Biochemist: A phenylalanine on a target helix offers its ring to the nanobody at this site. The target is a GNAT family acetyltransferase from Aerococcus christensenii: MRINYSTDLTSSLYGDSLTIRQEVFVKEQGVPFSQEIESEEGCTYFVIYDRVFPCGTARTFPLTSSTLKLQRFAVLKAYRKQSVGQRLIKAILKSATKNGYQELVLDAQTHAIGFYKKFGFEVISEEFLDAGILHRRMRCVLSALPSTSND

The starting nanobody is: QVQLQESGGGLVQTGGSLRLSCKASGRDFSRLLMAWSRQAPGKQREFVASIFPSGRYTYYSGSVKGRFTVSRDNAKETVYLQMNDLKPEDSAVYYCAAFILGAKRSSGKKSEYWGRGTQVTVSS

Modelled complex:
């Protein structure tokens, strides 16, 4: 599997990211389309491919020079439980470290908290509602992560 | 500012076809993500289809996939919805929407605009 990224909203990669987001968030989860298509500018978009087929996506947005936010993390249903999400989150953590960020934050749906904990994320907020779904903010301090040698 | 004007709605029999048009004005059309949504009486507005600014990427709700086709003509600043094999459950007011993907977030202004809608009625 291959992971590419872009900041270009006219790119085919961005089109692939948006297609995955619509399938997962709008169709599967019932998020209103106009809420899903928000705050697109200024993000780096990541897509993981199985050969030529886009199967997972996320985007990052710098909150400060040292804090990066992860958003819109989604894996197509057919590709779940195949380490697609794990590969994607590991690549984003590596990219954030290489680009000099000190921490990565995200707002996790409550059912996904256990997944993110495996990668060094810790809960740092109480529960809150966003788009009708319960969330908690999580943070990963990048300097505290051991280097992984797999893949 | 974007203004949207839908046209092409009307009465059609089950199994029939209809083509909706949406003329956009006021902003660079080539930067707009265009979408169609619909609202039947007593129901929430639901997503129908979207089309990327380049026209290369389209997405459809499951209820219309294979029957509806979204397209755009950037020179005419118009998006279309071709509706084939129409069913009574397709009866709704159809709304055109425009989304400005590169709009600055700090402005506080909306990056989305909606038309007034056009009625589609499919008789059984």
């Amino acid at each position: 599997m291959r992971i590419n990224y872009s900041t270009d909203l006219t790119s085919s990669l961005y089109g692939d990211s948006l297609t995955i987001r619509q399938e997962v968030f709008v169709k599967e989860q019932g998020v209103p389309f106009s809420q899903e298509i928000e705050s697109e500018e200024g993000c780096t978009y990541f897509v993981i491919y199985d050969r030529v087929f886009p199967c997972g996506t996320a985007r990052t947005f710098p909150l400060t020079s040292s804090t990066l936010k992860l958003q819109r993390f989604a894996v197509l249903k057919a590709y779940r439980k195949q380490s697609v999400g794990q590969r994607l989150i590991k690549a984003i953590l590596k990219s954030a470290t290489k680009n000099g960020y000190q921490e990565l934050v995200l707002d996790a749906q409550t059912h996904a908290i256990g997944f993110y904990k495996k990668f060094g994320f810790e809960v740092i907020s109480e529960e809150f509602l966003d788009a009708g779904i319960l969330h908690r903010r999580m943070r990963c301090v990048l300097s505290a992560l051991p280097s992984t040698s797999n893949d | 500012q974007v203004q949207l004007q839908e046209s092409g709605g009307g009465l059609v029999q089950t199994g029939g076809s209809l083509r909706l048009s949406c003329k956009a004005s006021g902003r660079d059309f080539s930067r707009l993500l265009m979408a169609w949504s619909r609202q039947a009486p007593g129901k929430q507005r639901e997503f129908v289809a979207s089309i990327f600014p380049s026209g290369r990427y389209t997405y459809y709700s499951g209820s219309v996939k294979g029957r509806f086709t979204v397209s755009r003509d950037n020179a005419k600043e118009t998006v279309y919805l071709q509706m084939n094999d129409l069913k009574p459950e397709d009866s709704a007011v159809y709304y055109c929407a425009a989304f400005i993907l590169g709009a600055k977030r700090s402005s506080g202004k909306k990056s989305e605009y909606w038309g007034r809608g056009t009625q589609v009625t499919v008789s059984s």

Structural biologist: That ring is the target's Phe33, with each chain numbered sequentially rather than by an antibody scheme. None of these binders has been made or assayed, so every structure and outcome is a prediction. Changes are always in the binder, and each design is compared with the baseline, the best so far.

Biochemist: What does Ser50Asn in CDR2 do?

Structural biologist: Ser50 hydrogen-bonds to the target's Gln22 and lies against Phe33. The design is predicted to bind worse, and has no reliable pose. A larger polar group probably fits poorly beside the ring.

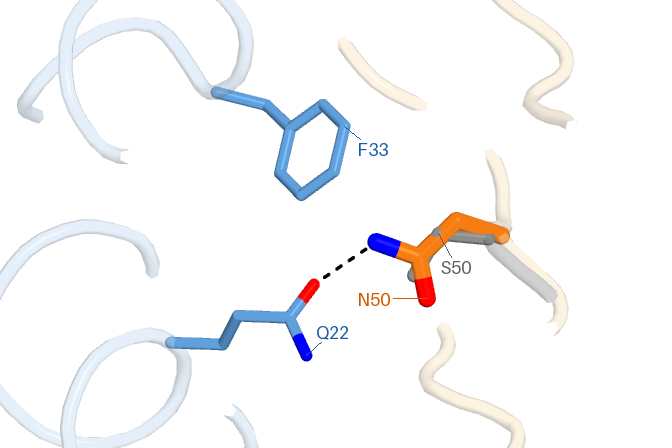
Ser50Asn near Gln22 and Phe33, with the old side chain gray, the new one orange and target residues blue. Dashes in these pictures mark polar contacts in a single prediction; the discussion ignores those that don't recur across predictions.

Biochemist: And Pro53Trp, in the same loop?

Structural biologist: Pro53 has no consistent target contact. The change is expected to hurt, and leaves the docking uncertain. Contacts don't explain it, though proline may help shape the loop.

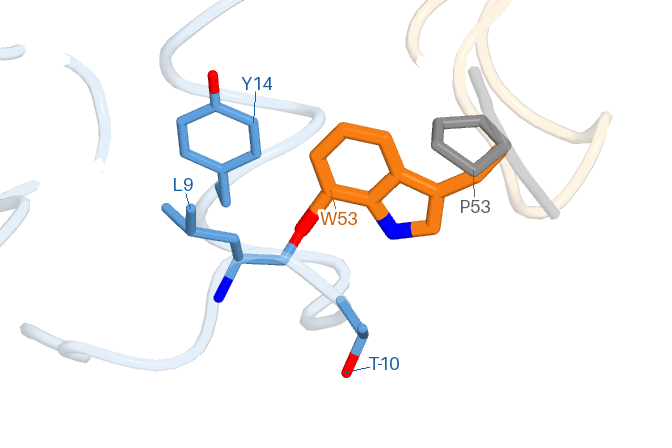
Pro53Trp near the target's Leu9, Thr10 and Tyr14.

Biochemist: What about Phe99Tyr in CDR3?

Structural biologist: Phe99 rests against the target's Phe33, Ser34 and Ile37. With tyrosine, the nanobody is predicted to bind worse. No clear pose emerges, perhaps because this largely nonpolar patch accommodates a hydroxyl poorly.

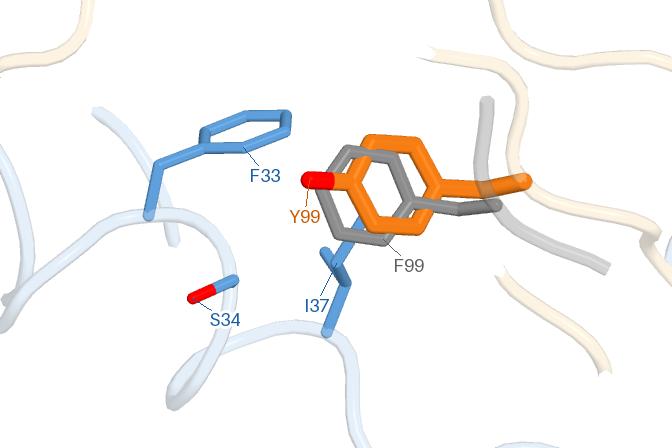
Phe99Tyr with the target's Phe33, Ser34 and Ile37.

Biochemist: Further along CDR3, what comes of Gly102Phe?

Structural biologist: Gly102 only grazes the target's Leu9 and Glu41. This change is expected to help, and enters the baseline. The ring settles against Leu9, probably burying hydrophobic surface that glycine leaves uncovered.

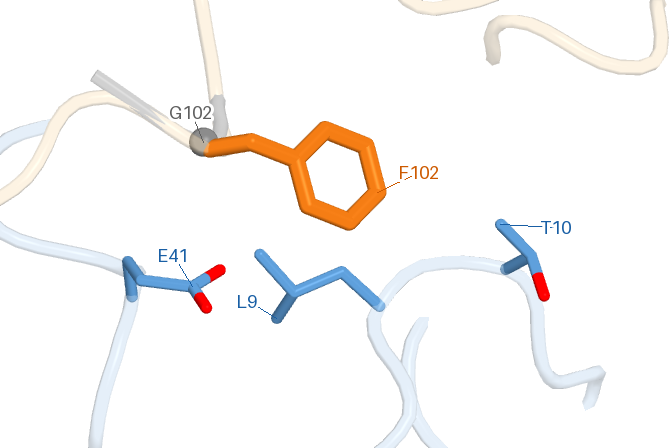
Gly102Phe with the target's Leu9, Thr10 and Glu41.

Biochemist: How does Leu33Thr in CDR1 fare?

Structural biologist: The binder's Leu33 touches the target's Leu18 and Phe33. The design is predicted to bind far worse and cannot be placed reliably. Threonine, shorter and more polar, probably covers this greasy surface poorly.

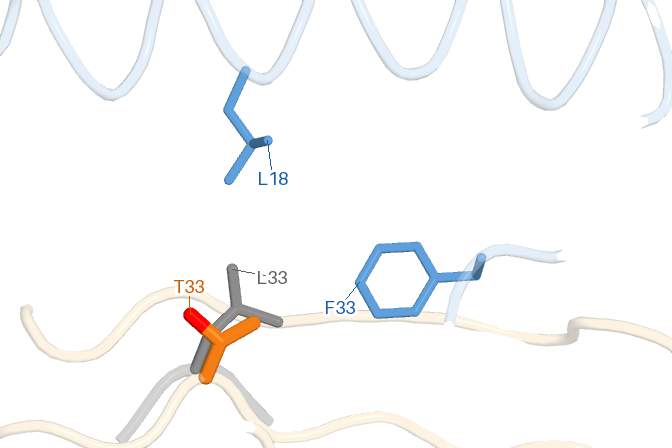
Leu33Thr with the target's Leu18 and Phe33.

Biochemist: What happens with Tyr57Phe in CDR2?

Structural biologist: Tyr57 lies along the target's Ser12, Gly15 and Asp16, hydrogen-bonding to Asp16 and the Ser12 backbone. Removing the hydroxyl is expected to help, so Phe57 is carried forward. The ring still meets Ser12 and Gly15. The lost hydrogen bonds may do little more than replace bonds to water.

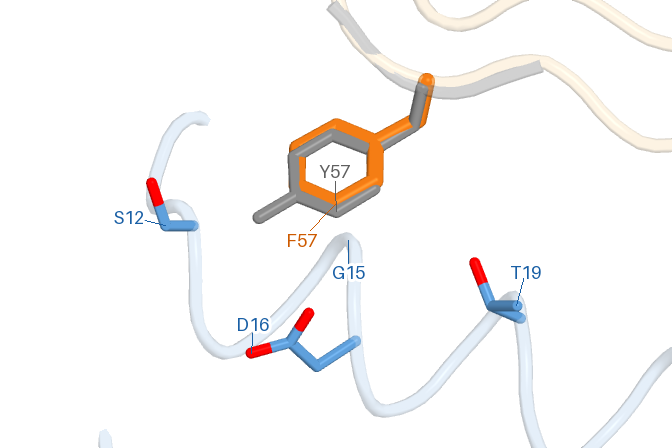
Tyr57Phe with the target's Ser12, Gly15, Asp16 and Thr19.

Biochemist: And Phe102Pro?

Structural biologist: Phe102 leans on the target's Leu9. Proline is expected to hurt badly, and no dependable pose remains. It removes the ring and restricts the backbone, and either could matter.

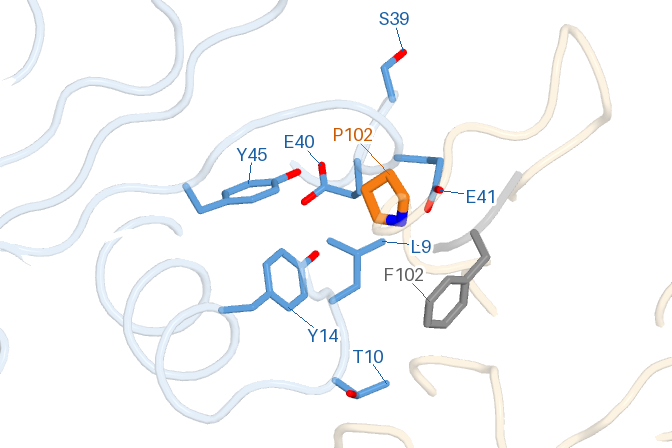
Phe102Pro laid onto the earlier design's pose, near the target's Leu9, Thr10 and Glu41.

Biochemist: What does Phe99Leu do?

Structural biologist: It replaces the ring that meets the target's Phe33, Ser34 and Ile37. The design is predicted to bind far worse, with its placement unresolved. Leucine is nonpolar too, so size and flat shape probably count here.

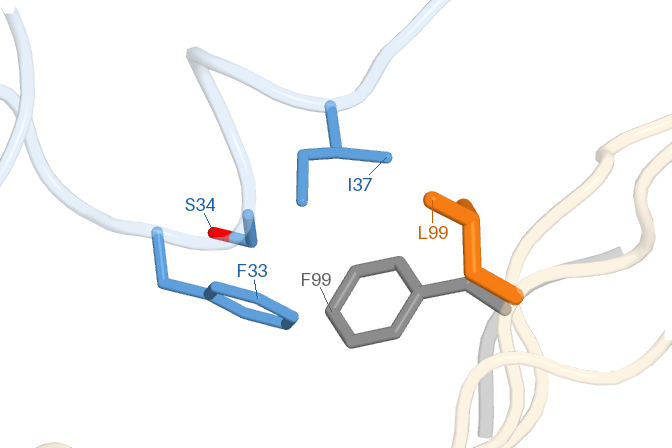
Phe99Leu with the target's Phe33, Ser34 and Ile37.

Biochemist: What about Leu33Arg?

Structural biologist: In this baseline, the binder's Leu33 sits against the target's Phe33. Arginine is expected to hurt greatly. The docking is uncertain, but a long, charged side chain seems ill suited to this hydrophobic spot.

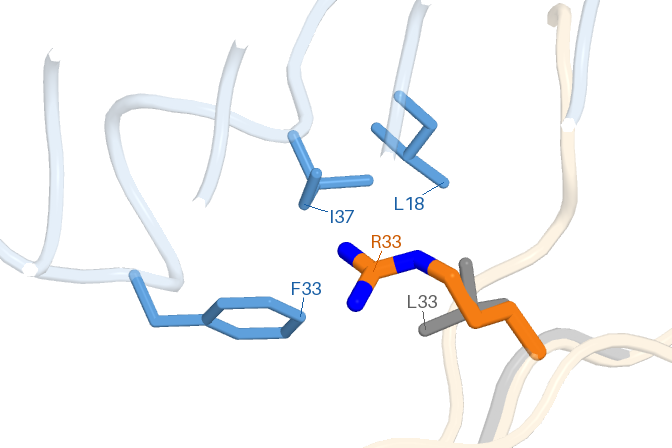
Leu33Arg laid onto the earlier design's pose, with the target's Leu18, Phe33 and Ile37.

Biochemist: How does Tyr59Leu in CDR2 turn out?

Structural biologist: Tyr59 lies across the target's Gln22 and Glu23 and hydrogen-bonds to Glu23. This design is predicted to bind much worse, and lacks a trustworthy pose. Leucine offers neither the broad ring nor the hydroxyl, and their contributions can't be separated here.

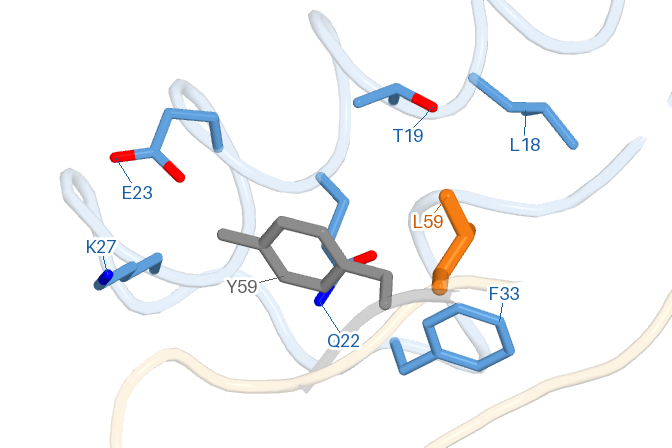
Tyr59Leu with target residues including Gln22 and Glu23.

Biochemist: And Ala35Ser in CDR1?

Structural biologist: Ala35 touches the target's Phe33 with its methyl group. The change is expected to hurt. Serine keeps the contact, so the cost may lie in burying a hydroxyl against a nonpolar ring.

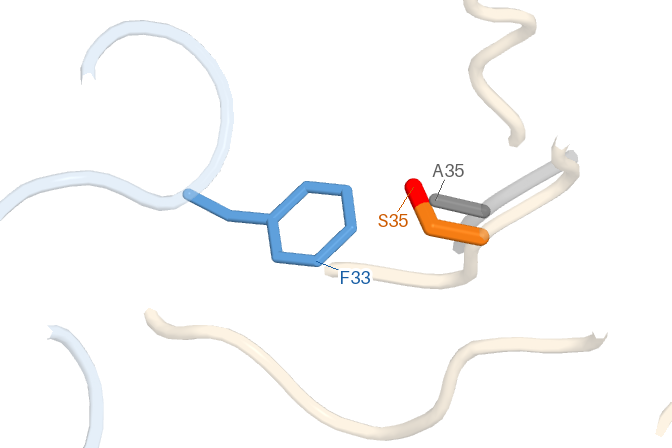
Ala35Ser beside the target's Phe33.

Biochemist: What comes of Phe99Met?

Structural biologist: Again the starting point is the ring against the target's Phe33, Ser34 and Ile37. With methionine, the design is predicted to bind far worse, and no convincing pose appears. Together with tyrosine and leucine, this suggests the patch favors a plain aromatic ring.

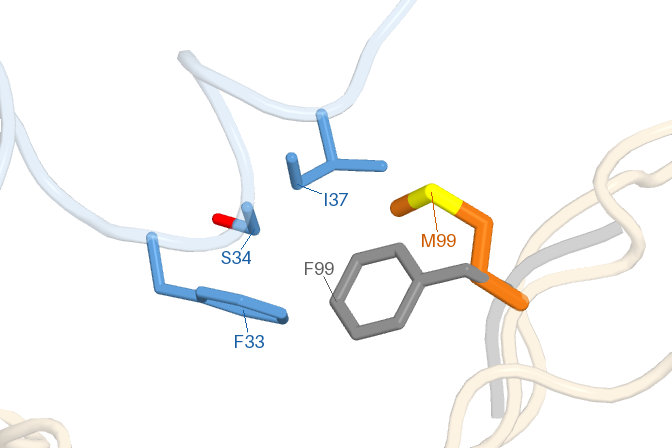
Phe99Met with the target's Phe33, Ser34 and Ile37.

Biochemist: What does Arg56Phe do in CDR2?

Structural biologist: Arg56 hydrogen-bonds to the target's Ser12 in this baseline. The change is expected to hurt severely. Phenylalanine finds no lasting target contact, so it probably gives up a polar interaction for nothing in return.

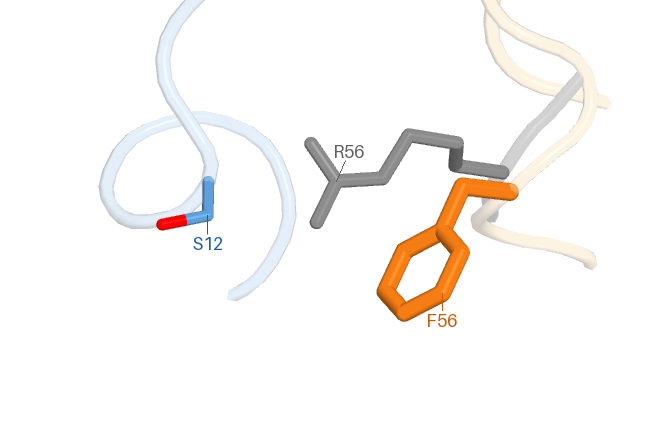
Arg56Phe near the target's Ser12.

Biochemist: And Ser50Gln?

Structural biologist: Ser50 bonds to the target's Gln22 while touching Phe33. The glutamine design is predicted to bind far worse, with no settled placement. Both amides can form hydrogen bonds, which points to limited room as the likely problem.

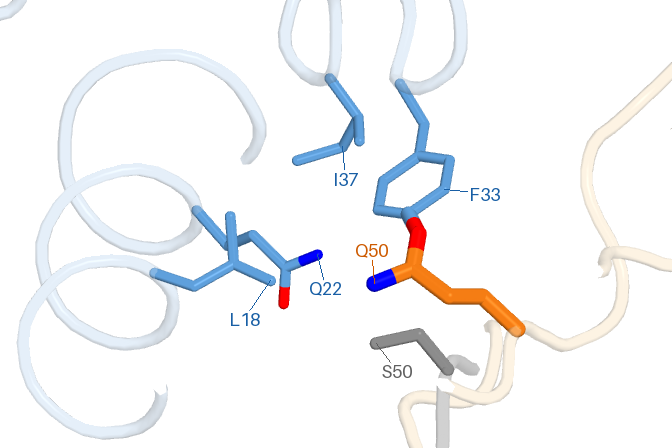
Ser50Gln with the target's Leu18, Gln22, Phe33 and Ile37.

Biochemist: How about Arg105Tyr in CDR3?

Structural biologist: Arg105 hydrogen-bonds to the side chain and backbone of the target's Ser39 and rests on Ser39 and Phe61, though near the like charge of Arg59. Tyrosine is expected to hurt a great deal. It holds no stable target contact, while the binder's Ala103 now presses on the target's Glu41. Arginine's interactions apparently outweigh any repulsion.

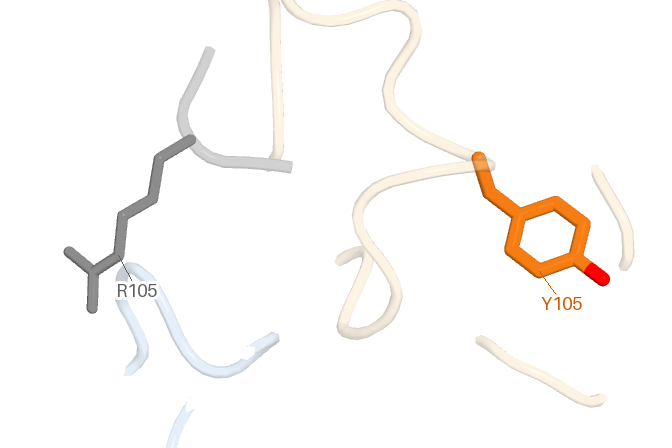
Arg105Tyr, with the old binder laid onto the new pose and no target residue close enough to draw.

Biochemist: What happens with Ala103Val, nearby?

Structural biologist: In the baseline, Ala103 just brushes the target's Glu41. The design is predicted to bind better and becomes the baseline. Valine's contact is just as faint, so the contacts don't explain the gain.

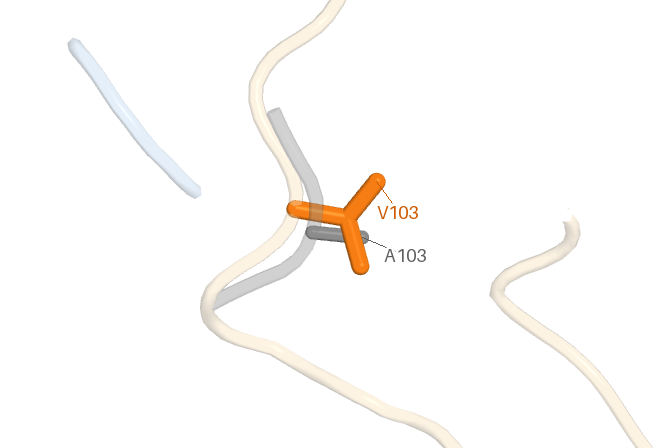
Ala103Val, with no target residue close enough to draw.

Biochemist: And Phe52Leu in CDR2?

Structural biologist: Phe52 covers the target's Tyr14, Gly15 and Leu18. Leucine is expected to help, and is kept. It retains Tyr14 and Leu18 but leaves Gly15, while the binder's Phe57 gains contact with the target's Asp16. A smaller side chain may let the loop sit more snugly on the helix.

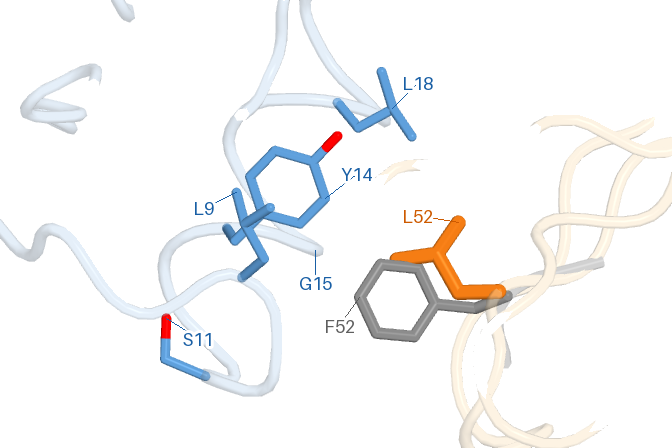
Phe52Leu with target residues including Tyr14, Gly15 and Leu18.

Biochemist: What does the reversal, Phe57Tyr, do now?

Structural biologist: Phe57 lies on the target's Ser12, Gly15 and Asp16. The design is predicted to bind about equally well, so the baseline stays. Tyrosine keeps those contacts and restores the hydrogen bonds to Asp16 and the Ser12 backbone. Again they bring no evident net gain, and phenylalanine's earlier advantage seems to depend on its surroundings.

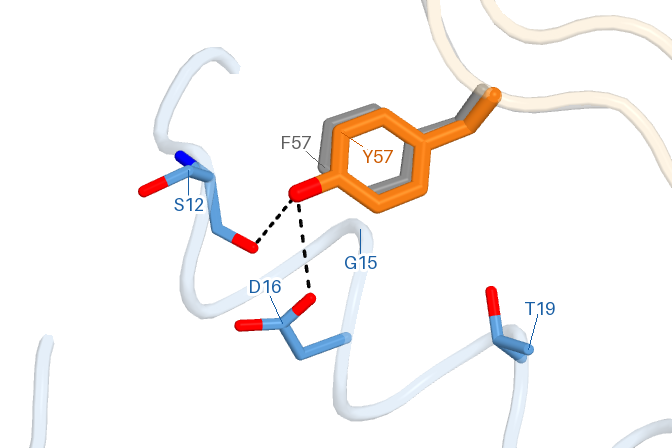
Phe57Tyr with the target's Ser12, Gly15, Asp16 and Thr19.

Biochemist: Which design is best overall?

Structural biologist: The one carrying Phe52Leu, Tyr57Phe, Gly102Phe and Ala103Val. It is predicted to bind far better than the start, with a confidently modelled interface. Its sequence is: QVQLQESGGGLVQTGGSLRLSCKASGRDFSRLLMAWSRQAPGKQREFVASILPSGRFTYYSGSVKGRFTVSRDNAKETVYLQMNDLKPEDSAVYYCAAFILFVKRSSGKKSEYWGRGTQVTVSS

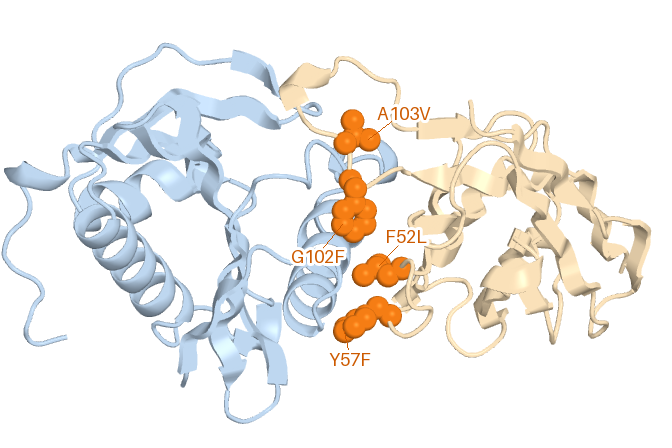
The final complex, with the target pale blue, the binder pale orange and side chains that differ from the start as orange spheres.

Biochemist: What does this target want from a binder?

Structural biologist: The predictions favor a close, mostly nonpolar fit around the target's Phe33, supplied by the binder's Leu33, Ala35, Phe99 and framework Phe47, with a small Ser50 bonding to the target's Gln22. They favor leucine at binder position 52 against the target's Tyr14 and Leu18, an aromatic ring at 57 over Ser12 and Gly15, and phenylalanine at 102 against Leu9. Valine is preferred at 103, for unclear reasons. The binder's Arg56, Tyr59 and Arg105 are worth keeping, with their modelled hydrogen bonds to the target's Ser12, Glu23 and Ser39, respectively.

The predictions argue against new polar or charged groups around the target's Phe33, longer side chains at binder position 50, aliphatic replacements at 59 or 99, tryptophan at 53 and proline at 102.